Biochemist: The target is TorD, a chaperone protein from Ferrimonas balearica, and the site is a patch of helices and loops. The binder is an antibody Fv, numbered sequentially along each chain.

Target: MDEQEIREEVALAERRATLYWWFASMLCRELDSDQLNTLCSESGRVLLDALAEEPSLAPGCQKLRRALAGVQVLATPQLELAADYATAFLGDHLGSAPPYASVYVEPGGMMFQHPHQQMVQWLQQWQLAVSFDGNEPADHFAIMLDLMGNLVLKGVDSPEAQSAQSALLAEMLPPMRRWVTQCQRQPGFYAALAELLLAFVSLDQTLIEGEFSLAQ

Starting design: VH: QVQLVQSGAEVKKPGSSVKVSCKASGYTFDNGDIHWVRQAPGQGLEWMGIIVPWSGRKYYNQRFKGRVTITADESTSTAYMELSSLRSEDTAVYYCARDYGRGPHFDYWGQGTLVTVSS VL: DIVMTQTPLSLSVTPGQPASISCRSSQSLLYQDGRTYLHWYLQKPGQSPQLLIYKVSNRFSGVPDRFSGSGSGTDFTLKISRVEAEDVGVYYCMQATHWPFTFGQGTKLEIK

Predicted complex (target, then binder):
Amino acid sequence: MDEQEIREEVALAERRATLYWWFASMLCRELDSDQLNTLCSESGRVLLDALAEEPSLAPGCQKLRRALAGVQVLATPQLELAADYATAFLGDHLGSAPPYASVYVEPGGMMFQHPHQQMVQWLQQWQLAVSFDGNEPADHFAIMLDLMGNLVLKGVDSPEAQSAQSALLAEMLPPMRRWVTQCQRQPGFYAALAELLLAFVSLDQTLIEGEFSLAQ
Amino acid sequence: QVQLVQSGAEVKKPGSSVKVSCKASGYTFDNGDIHWVRQAPGQGLEWMGIIVPWSGRKYYNQRFKGRVTITADESTSTAYMELSSLRSEDTAVYYCARDYGRGPHFDYWGQGTLVTVSS
Amino acid sequence: DIVMTQTPLSLSVTPGQPASISCRSSQSLLYQDGRTYLHWYLQKPGQSPQLLIYKVSNRFSGVPDRFSGSGSGTDFTLKISRVEAEDVGVYYCMQATHWPFTFGQGTKLEIK
Repeated sequence: MDEQEIREEVALAERRATLYWWFASMLCRELDSDQLNTLCSESGRVLLDALAEEPSLAPGCQKLRRALAGVQVLATPQLELAADYATAFLGDHLGSAPPYASVYVEPGGMMFQHPHQQMVQWLQQWQLAVSFDGNEPADHFAIMLDLMGNLVLKGVDSPEAQSAQSALLAEMLPPMRRWVTQCQRQPGFYAALAELLLAFVSLDQTLIEGEFSLAQ
Repeated sequence: QVQLVQSGAEVKKPGSSVKVSCKASGYTFDNGDIHWVRQAPGQGLEWMGIIVPWSGRKYYNQRFKGRVTITADESTSTAYMELSSLRSEDTAVYYCARDYGRGPHFDYWGQGTLVTVSS
Repeated sequence: DIVMTQTPLSLSVTPGQPASISCRSSQSLLYQDGRTYLHWYLQKPGQSPQLLIYKVSNRFSGVPDRFSGSGSGTDFTLKISRVEAEDVGVYYCMQATHWPFTFGQGTKLEIK
């Protein structure tokens, strides 16, 4: 592998990891005012424009941009997003969509199922701690995305980390599809974010499958 | 309006099989799980199993030891329960029930399907 | 399997009077998430069961406020503050904390 190919591989891994961590940061709690301002700034516009160059991501980017514009015309944009986050993700009612994989793959919609136990094992195996408050189940999608970003960087030098990426995506994508569908019952910024996230993770799964074929 | 509509009553001979359908409407089928519960005449309720429609993931009450098969067809929003090797004690009303979201509780039930097993 | 024991099995009540139904489980129904998956259903004569109370004390949509649920661990109670003629039927508790899900044997409520 020549020096240019190594640089391109590292750069791609860094871009992928950055996107996984960006989505994790956007999902782990409601956006604060600084995050909202950054997203509504020129740098946020450039990011969404770059993501939208990929056809499979363009619909989600457009929906997210429309949701941001809708929030910006309200009296207190950050408080509206905090309310949207709470309505979308917090609570027991049928209208909410808690962002935990166990809710969507395990029968009965209960937490602390197989995806949680698998995540506990992976976090331990890869010696990672998550900077969430206390007692979050390990299968929160933001935690899974954060792990994925770490595995993407480690995968540059580790065949085990490359294989772990595929295993984590296989665990994450089926419940994420159902979670995104449920998010659409509460249209708004977080429903648009969830749709864009699913499109991104789905695209990345396809790229990993292609990269595996090329590595042979 | 959430609705679960089941197939009609059936009379079966011992040793045969029955397949009961449950057509769902009024919600996004993939967002709810379908359970099957039976009730023998004059008796209480007995849980048989669950299917998660979008993944096909299932769990069966072991009392039925491989005689029950639960399936779902997303394209028609229909769940199915098949009970094989029928015995006279399988005579019961069979219900489908929806568990929508979290905490497995059955918020909507089908009208029930009487299956009579007689020689 | 978790055994769910209801008492009484039959209850005859004068209209307007309170009623109380007990449900006991053979093991704790408290789940790791801090919640308890104990539910109550009513089956009116000739009808399918209908949800009354989920997760111990939450009334399902459209259920009158004369119905209330309480309890924890292994002991649970459904109360009807003023029984009405439409409350006639069989009441079932169900646990969904442990596989397989199991029902109590039912409590038949009748009007005197």

Structural biologist: Every structure and binding outcome here is computed by a predictive model rather than measured. The starting design has no reliable placement on TorD.

Biochemist: Which way does affinity move with heavy-chain Asn31Arg and Tyr100Phe plus light-chain Gln32Thr and Trp99Leu?

Structural biologist: Downward, in the prediction. Neither design docks convincingly, so contacts cannot explain the drop.

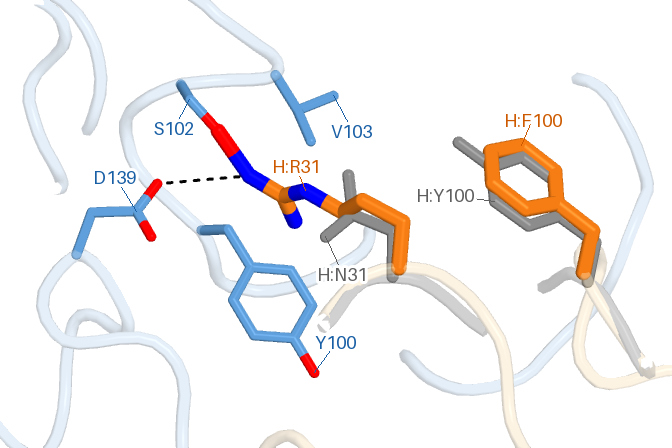
Heavy-chain Asn31Arg and Tyr100Phe, with the old binder overlaid on the new pose: old side chains gray, new ones orange, and target Tyr100, Ser102, Val103 and Asp139 blue. Dashes in these pictures mark polar contacts in a single prediction; the discussion ignores those that don't recur across predictions.

Biochemist: How does heavy-chain Tyr100Leu with light-chain Gln32Ile and Lys55His rank against the start?

Structural biologist: Below it in predicted binding, again without a dependable structure to interpret. The start remains the current lead.

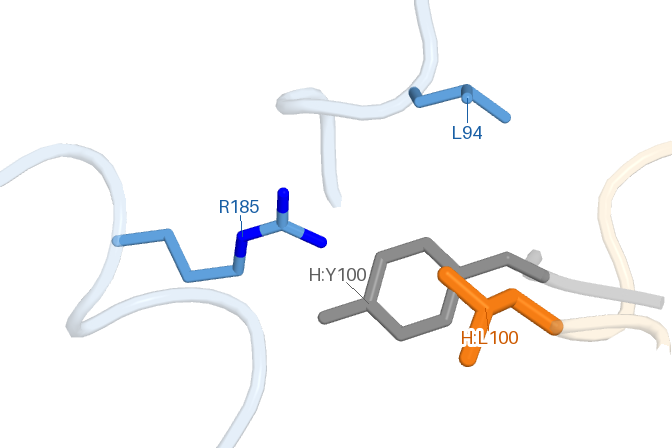
Heavy-chain Tyr100Leu with target Leu94 and Arg185.

Biochemist: Do heavy-chain Gly32Tyr, Val52Thr and Trp54Tyr plus light-chain Arg35Lys make the association less stable?

Structural biologist: No, it is predicted to become more stable, and this variant becomes the current lead. A defined pose emerges. On the heavy chain, Tyr32 in CDR-H1 hydrogen-bonds to target Arg185. In CDR-H2, Tyr54 lies against target Pro174 and Arg178 and hydrogen-bonds to the proline's backbone, while Thr52 grazes target Val105, Glu106, Pro107 and Arg178. Light-chain Lys35 in CDR-L1 forms a salt bridge with target Asp92. The mutations arrive together, so none earns individual credit.

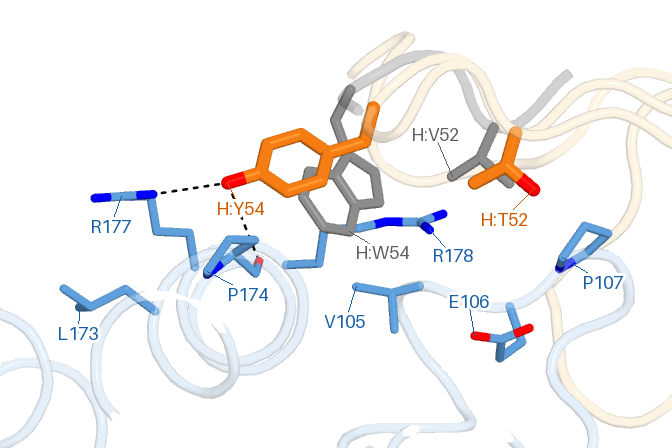
Heavy-chain Trp54Tyr and Val52Thr with target Val105, Glu106, Pro107, Pro174 and Arg178.

Biochemist: Where does affinity go with heavy-chain Tyr32Gly and Thr52Val plus light-chain Asp33Asn?

Structural biologist: Sharply downward, as modelled. Glycine cannot supply the tyrosine's hydrogen bond to target Arg185, and light-chain position 33, previously against target Phe112, loses its charge. The pose becomes uncertain, and I cannot separate the causes.

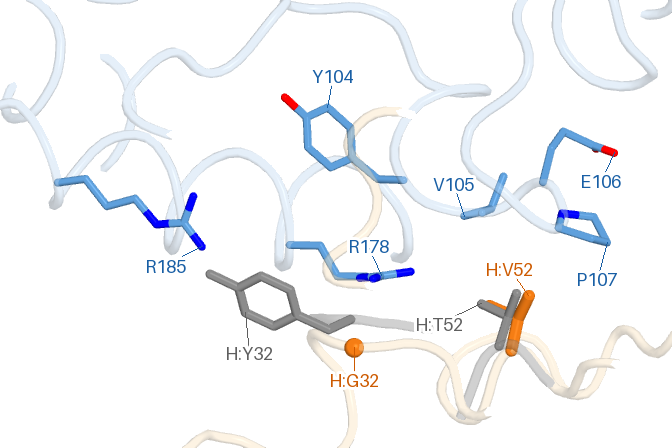
Heavy-chain Thr52Val and Tyr32Gly with target Val105, Pro107, Arg178 and Arg185.

Biochemist: How do heavy-chain Tyr32Gly, Thr52Val and Arg57His rank against the current lead?

Structural biologist: Far below it in computed binding, with no settled pose. Heavy-chain Arg57 in the lead pairs with target Glu106 and rests on Pro107. A shorter, mostly neutral histidine would probably forfeit that salt bridge, though the other mutations may also contribute.

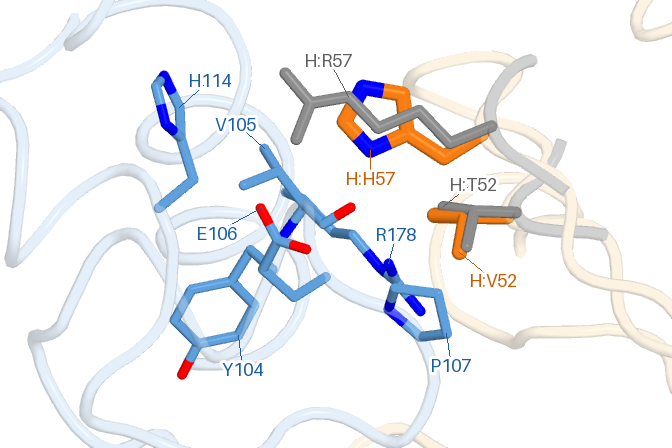
Heavy-chain Thr52Val and Arg57His with target Glu106, Pro107 and His114.

Biochemist: Do heavy-chain Tyr32Gly, Thr52Val and Tyr59Trp with light-chain Lys35Arg destabilize the complex?

Structural biologist: Yes, predicted stability falls, and the placement is unclear. In the lead, heavy-chain Tyr59 has no consistent target contact, while light-chain Lys35 pairs with target Asp92. Tyr32Gly and Thr52Val recur in these three losses, suggesting that at least one of those positions matters.

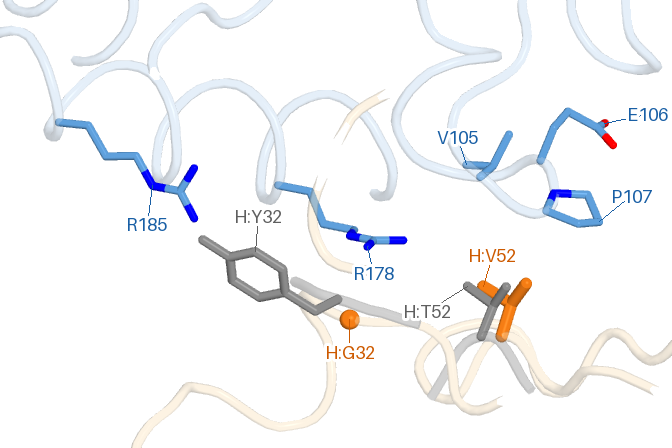
Heavy-chain Thr52Val and Tyr32Gly with target Val105, Glu106, Pro107 and Arg185.

Biochemist: Which way does heavy-chain Gly103Tyr move affinity?

Structural biologist: Downward, by the prediction. This CDR-H3 glycine makes a backbone-to-backbone hydrogen bond with target Gly108. Such a close approach may leave no room for a ring, and the tyrosine variant cannot be placed reliably.

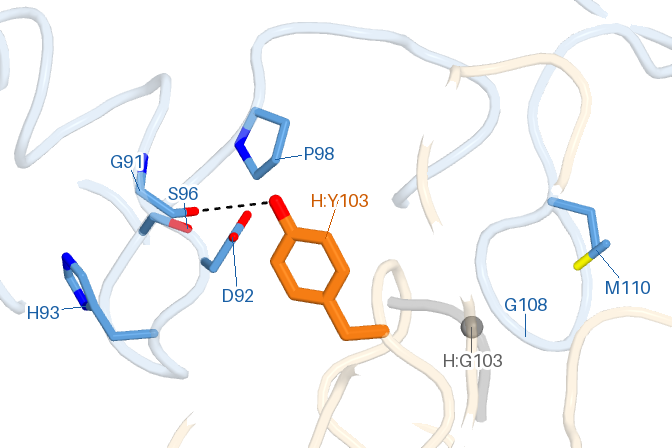
Heavy-chain Gly103Tyr with target Asp92, Pro98, Gly108 and Met110.

Biochemist: Where does light-chain Trp99His rank?

Structural biologist: Probably below the current lead in predicted binding. The CDR-L3 tryptophan sits against target Pro107. The smaller, more polar histidine may cover the proline less well, but its pose is unresolved.

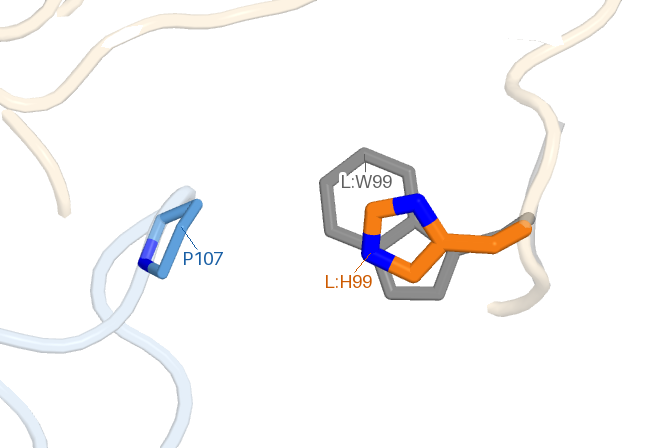
Light-chain Trp99His with target Pro107.

Biochemist: Does light-chain Trp99Tyr make the association less stable?

Structural biologist: No, the modelled association becomes far more stable, making this the current lead. Tyrosine only brushes target Pro107, but heavy-chain Ser55, Arg57 and Arg102 gain packing against target Val105, His114 and Val103, respectively. Heavy-chain Tyr100 loses its packing with target Arg185. The slimmer ring may let the heavy chain seat better.

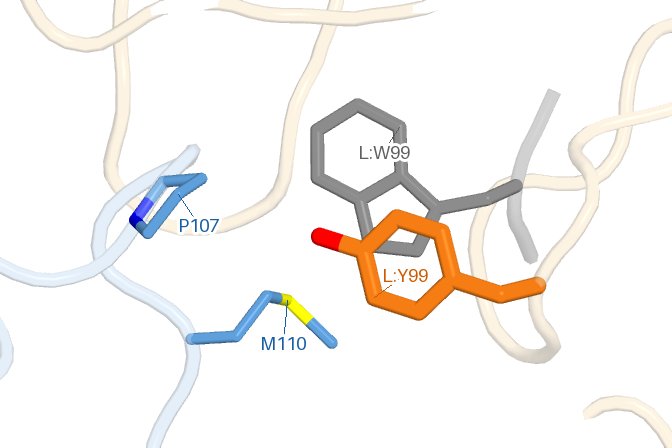
Light-chain Trp99Tyr with target Pro107 and Met110.

Biochemist: What happens to affinity with heavy-chain Gly103Tyr and light-chain Tyr99Ser?

Structural biologist: It is predicted to fall steeply, and no clear pose remains. This adds bulk beside target Gly108 and removes the ring near target Pro107; either could be responsible.

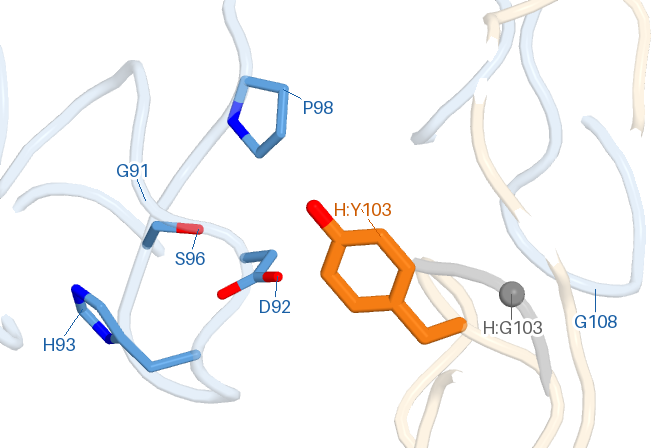
Heavy-chain Gly103Tyr, with the old binder overlaid on the new pose, and target Asp92, His93, Pro98 and Gly108.

Biochemist: How does heavy-chain Ile50Phe compare with the current lead?

Structural biologist: Far below it in expected binding. This CDR-H2 isoleucine nestles against target Pro107. Phenylalanine is also hydrophobic, yet yields no trustworthy placement, suggesting that size and shape matter here.

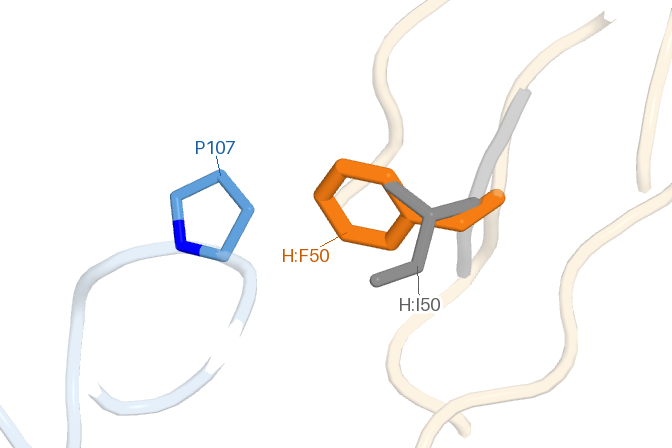
Heavy-chain Ile50Phe, with the old binder overlaid on the new pose, and target Pro107.

Biochemist: Does light-chain Tyr99Thr destabilize the association?

Structural biologist: Yes, greatly, in the prediction, and the pose becomes doubtful. Tyrosine's faint contact with target Pro107 hardly explains so large a loss. Its ring may support the neighbouring binder loops in a way that small, branched threonine cannot.

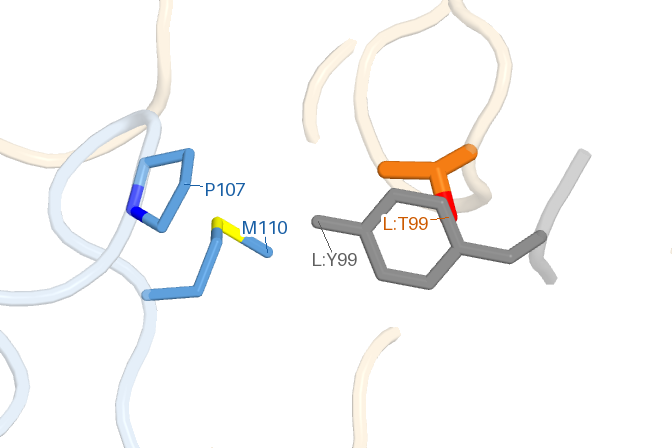
Light-chain Tyr99Thr with target Pro107 and Met110.

Biochemist: Which direction does affinity take with heavy-chain Thr52Leu?

Structural biologist: Predicted affinity stays about level, so the lead keeps threonine. Leucine presses against target Val105 and Pro107, which threonine only skims. Heavy-chain Asp33, Arg57 and Tyr100 gain packing with target Pro107, Glu106 and Arg185, respectively. However, heavy-chain Tyr54 and Arg57 lose packing with target Val105 and His114, and heavy-chain Arg102 loses its hydrogen bond to target Ser96. These shifts plausibly cancel.

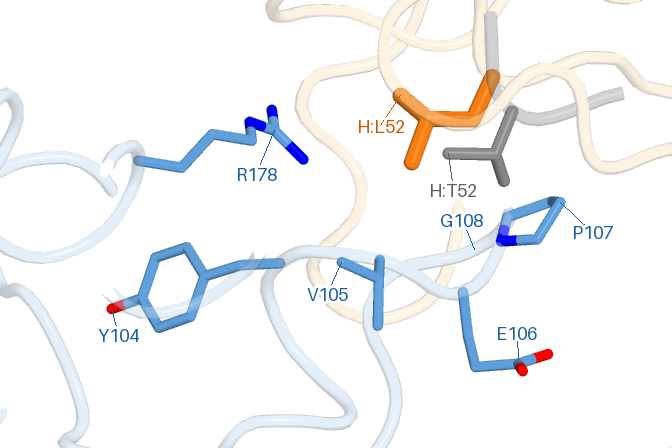
Heavy-chain Thr52Leu with target Val105, Glu106, Pro107 and Gly108.

Biochemist: How does heavy-chain Asn31Asp with light-chain Gln32Arg rank?

Structural biologist: Slightly above the current lead in predicted binding, so both are kept. Heavy-chain Asp31 retains the asparagine's backbone hydrogen bond to target Arg178, and its negative charge adds a salt bridge there. Light-chain Arg32 lies against target Phe112, as glutamine does, and also hydrogen-bonds to the backbone of target Gly134. Heavy-chain Arg102 loses packing with target Pro98. Either mutation could account for the small gain.

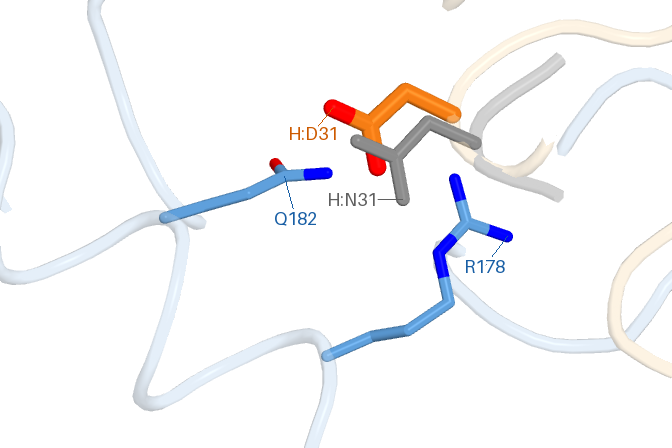
Heavy-chain Asn31Asp with target Arg178 and Gln182.

Biochemist: Which design ranks highest overall?

Structural biologist: That last variant: VH: QVQLVQSGAEVKKPGSSVKVSCKASGYTFDDYDIHWVRQAPGQGLEWMGIITPYSGRKYYNQRFKGRVTITADESTSTAYMELSSLRSEDTAVYYCARDYGRGPHFDYWGQGTLVTVSS VL: DIVMTQTPLSLSVTPGQPASISCRSSQSLLYRDGKTYLHWYLQKPGQSPQLLIYKVSNRFSGVPDRFSGSGSGTDFTLKISRVEAEDVGVYYCMQATHYPFTFGQGTKLEIK

It carries heavy-chain Asn31Asp, Gly32Tyr, Val52Thr and Trp54Tyr, and light-chain Gln32Arg, Arg35Lys and Trp99Tyr. Its predicted binding is far better than the start's, with moderate confidence in the interface.

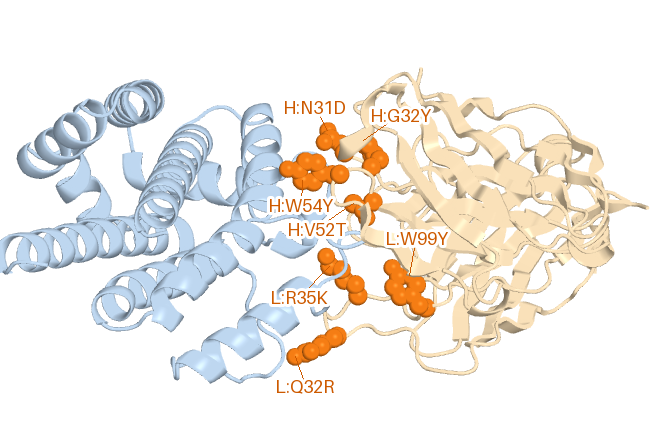
The whole final complex, with the target pale blue, the binder pale orange and side chains that differ from the start as orange spheres.

Biochemist: What does this target want from a binder?

Structural biologist: The predictions favor a close fit around target Pro107 and Gly108: isoleucine at heavy-chain 50, glycine at heavy-chain 103 and tyrosine at light-chain 99.

Around that centre, the favored design matches charges, although those pairs are not tested singly. Heavy-chain Asp31 meets target Arg178, heavy-chain Arg57 meets target Glu106, and light-chain Lys35 and Lys55 meet target Asp92. Tyrosines supply packing: heavy-chain Tyr32, now against target Leu94, heavy-chain Tyr54 against target Pro174, and light-chain Tyr31 and Tyr37 against target Met110. Heavy-chain Arg102 stretches along target Asp92 to Leu94 and hydrogen-bonds to target Ser96 and Gln182.

Heavy-chain 52 accepts threonine or leucine. The predictions disfavor phenylalanine at heavy-chain 50, tyrosine at heavy-chain 103, and variants combining heavy-chain Gly32 with Val52. At light-chain 99, both small threonine and bulky tryptophan fall well short of tyrosine.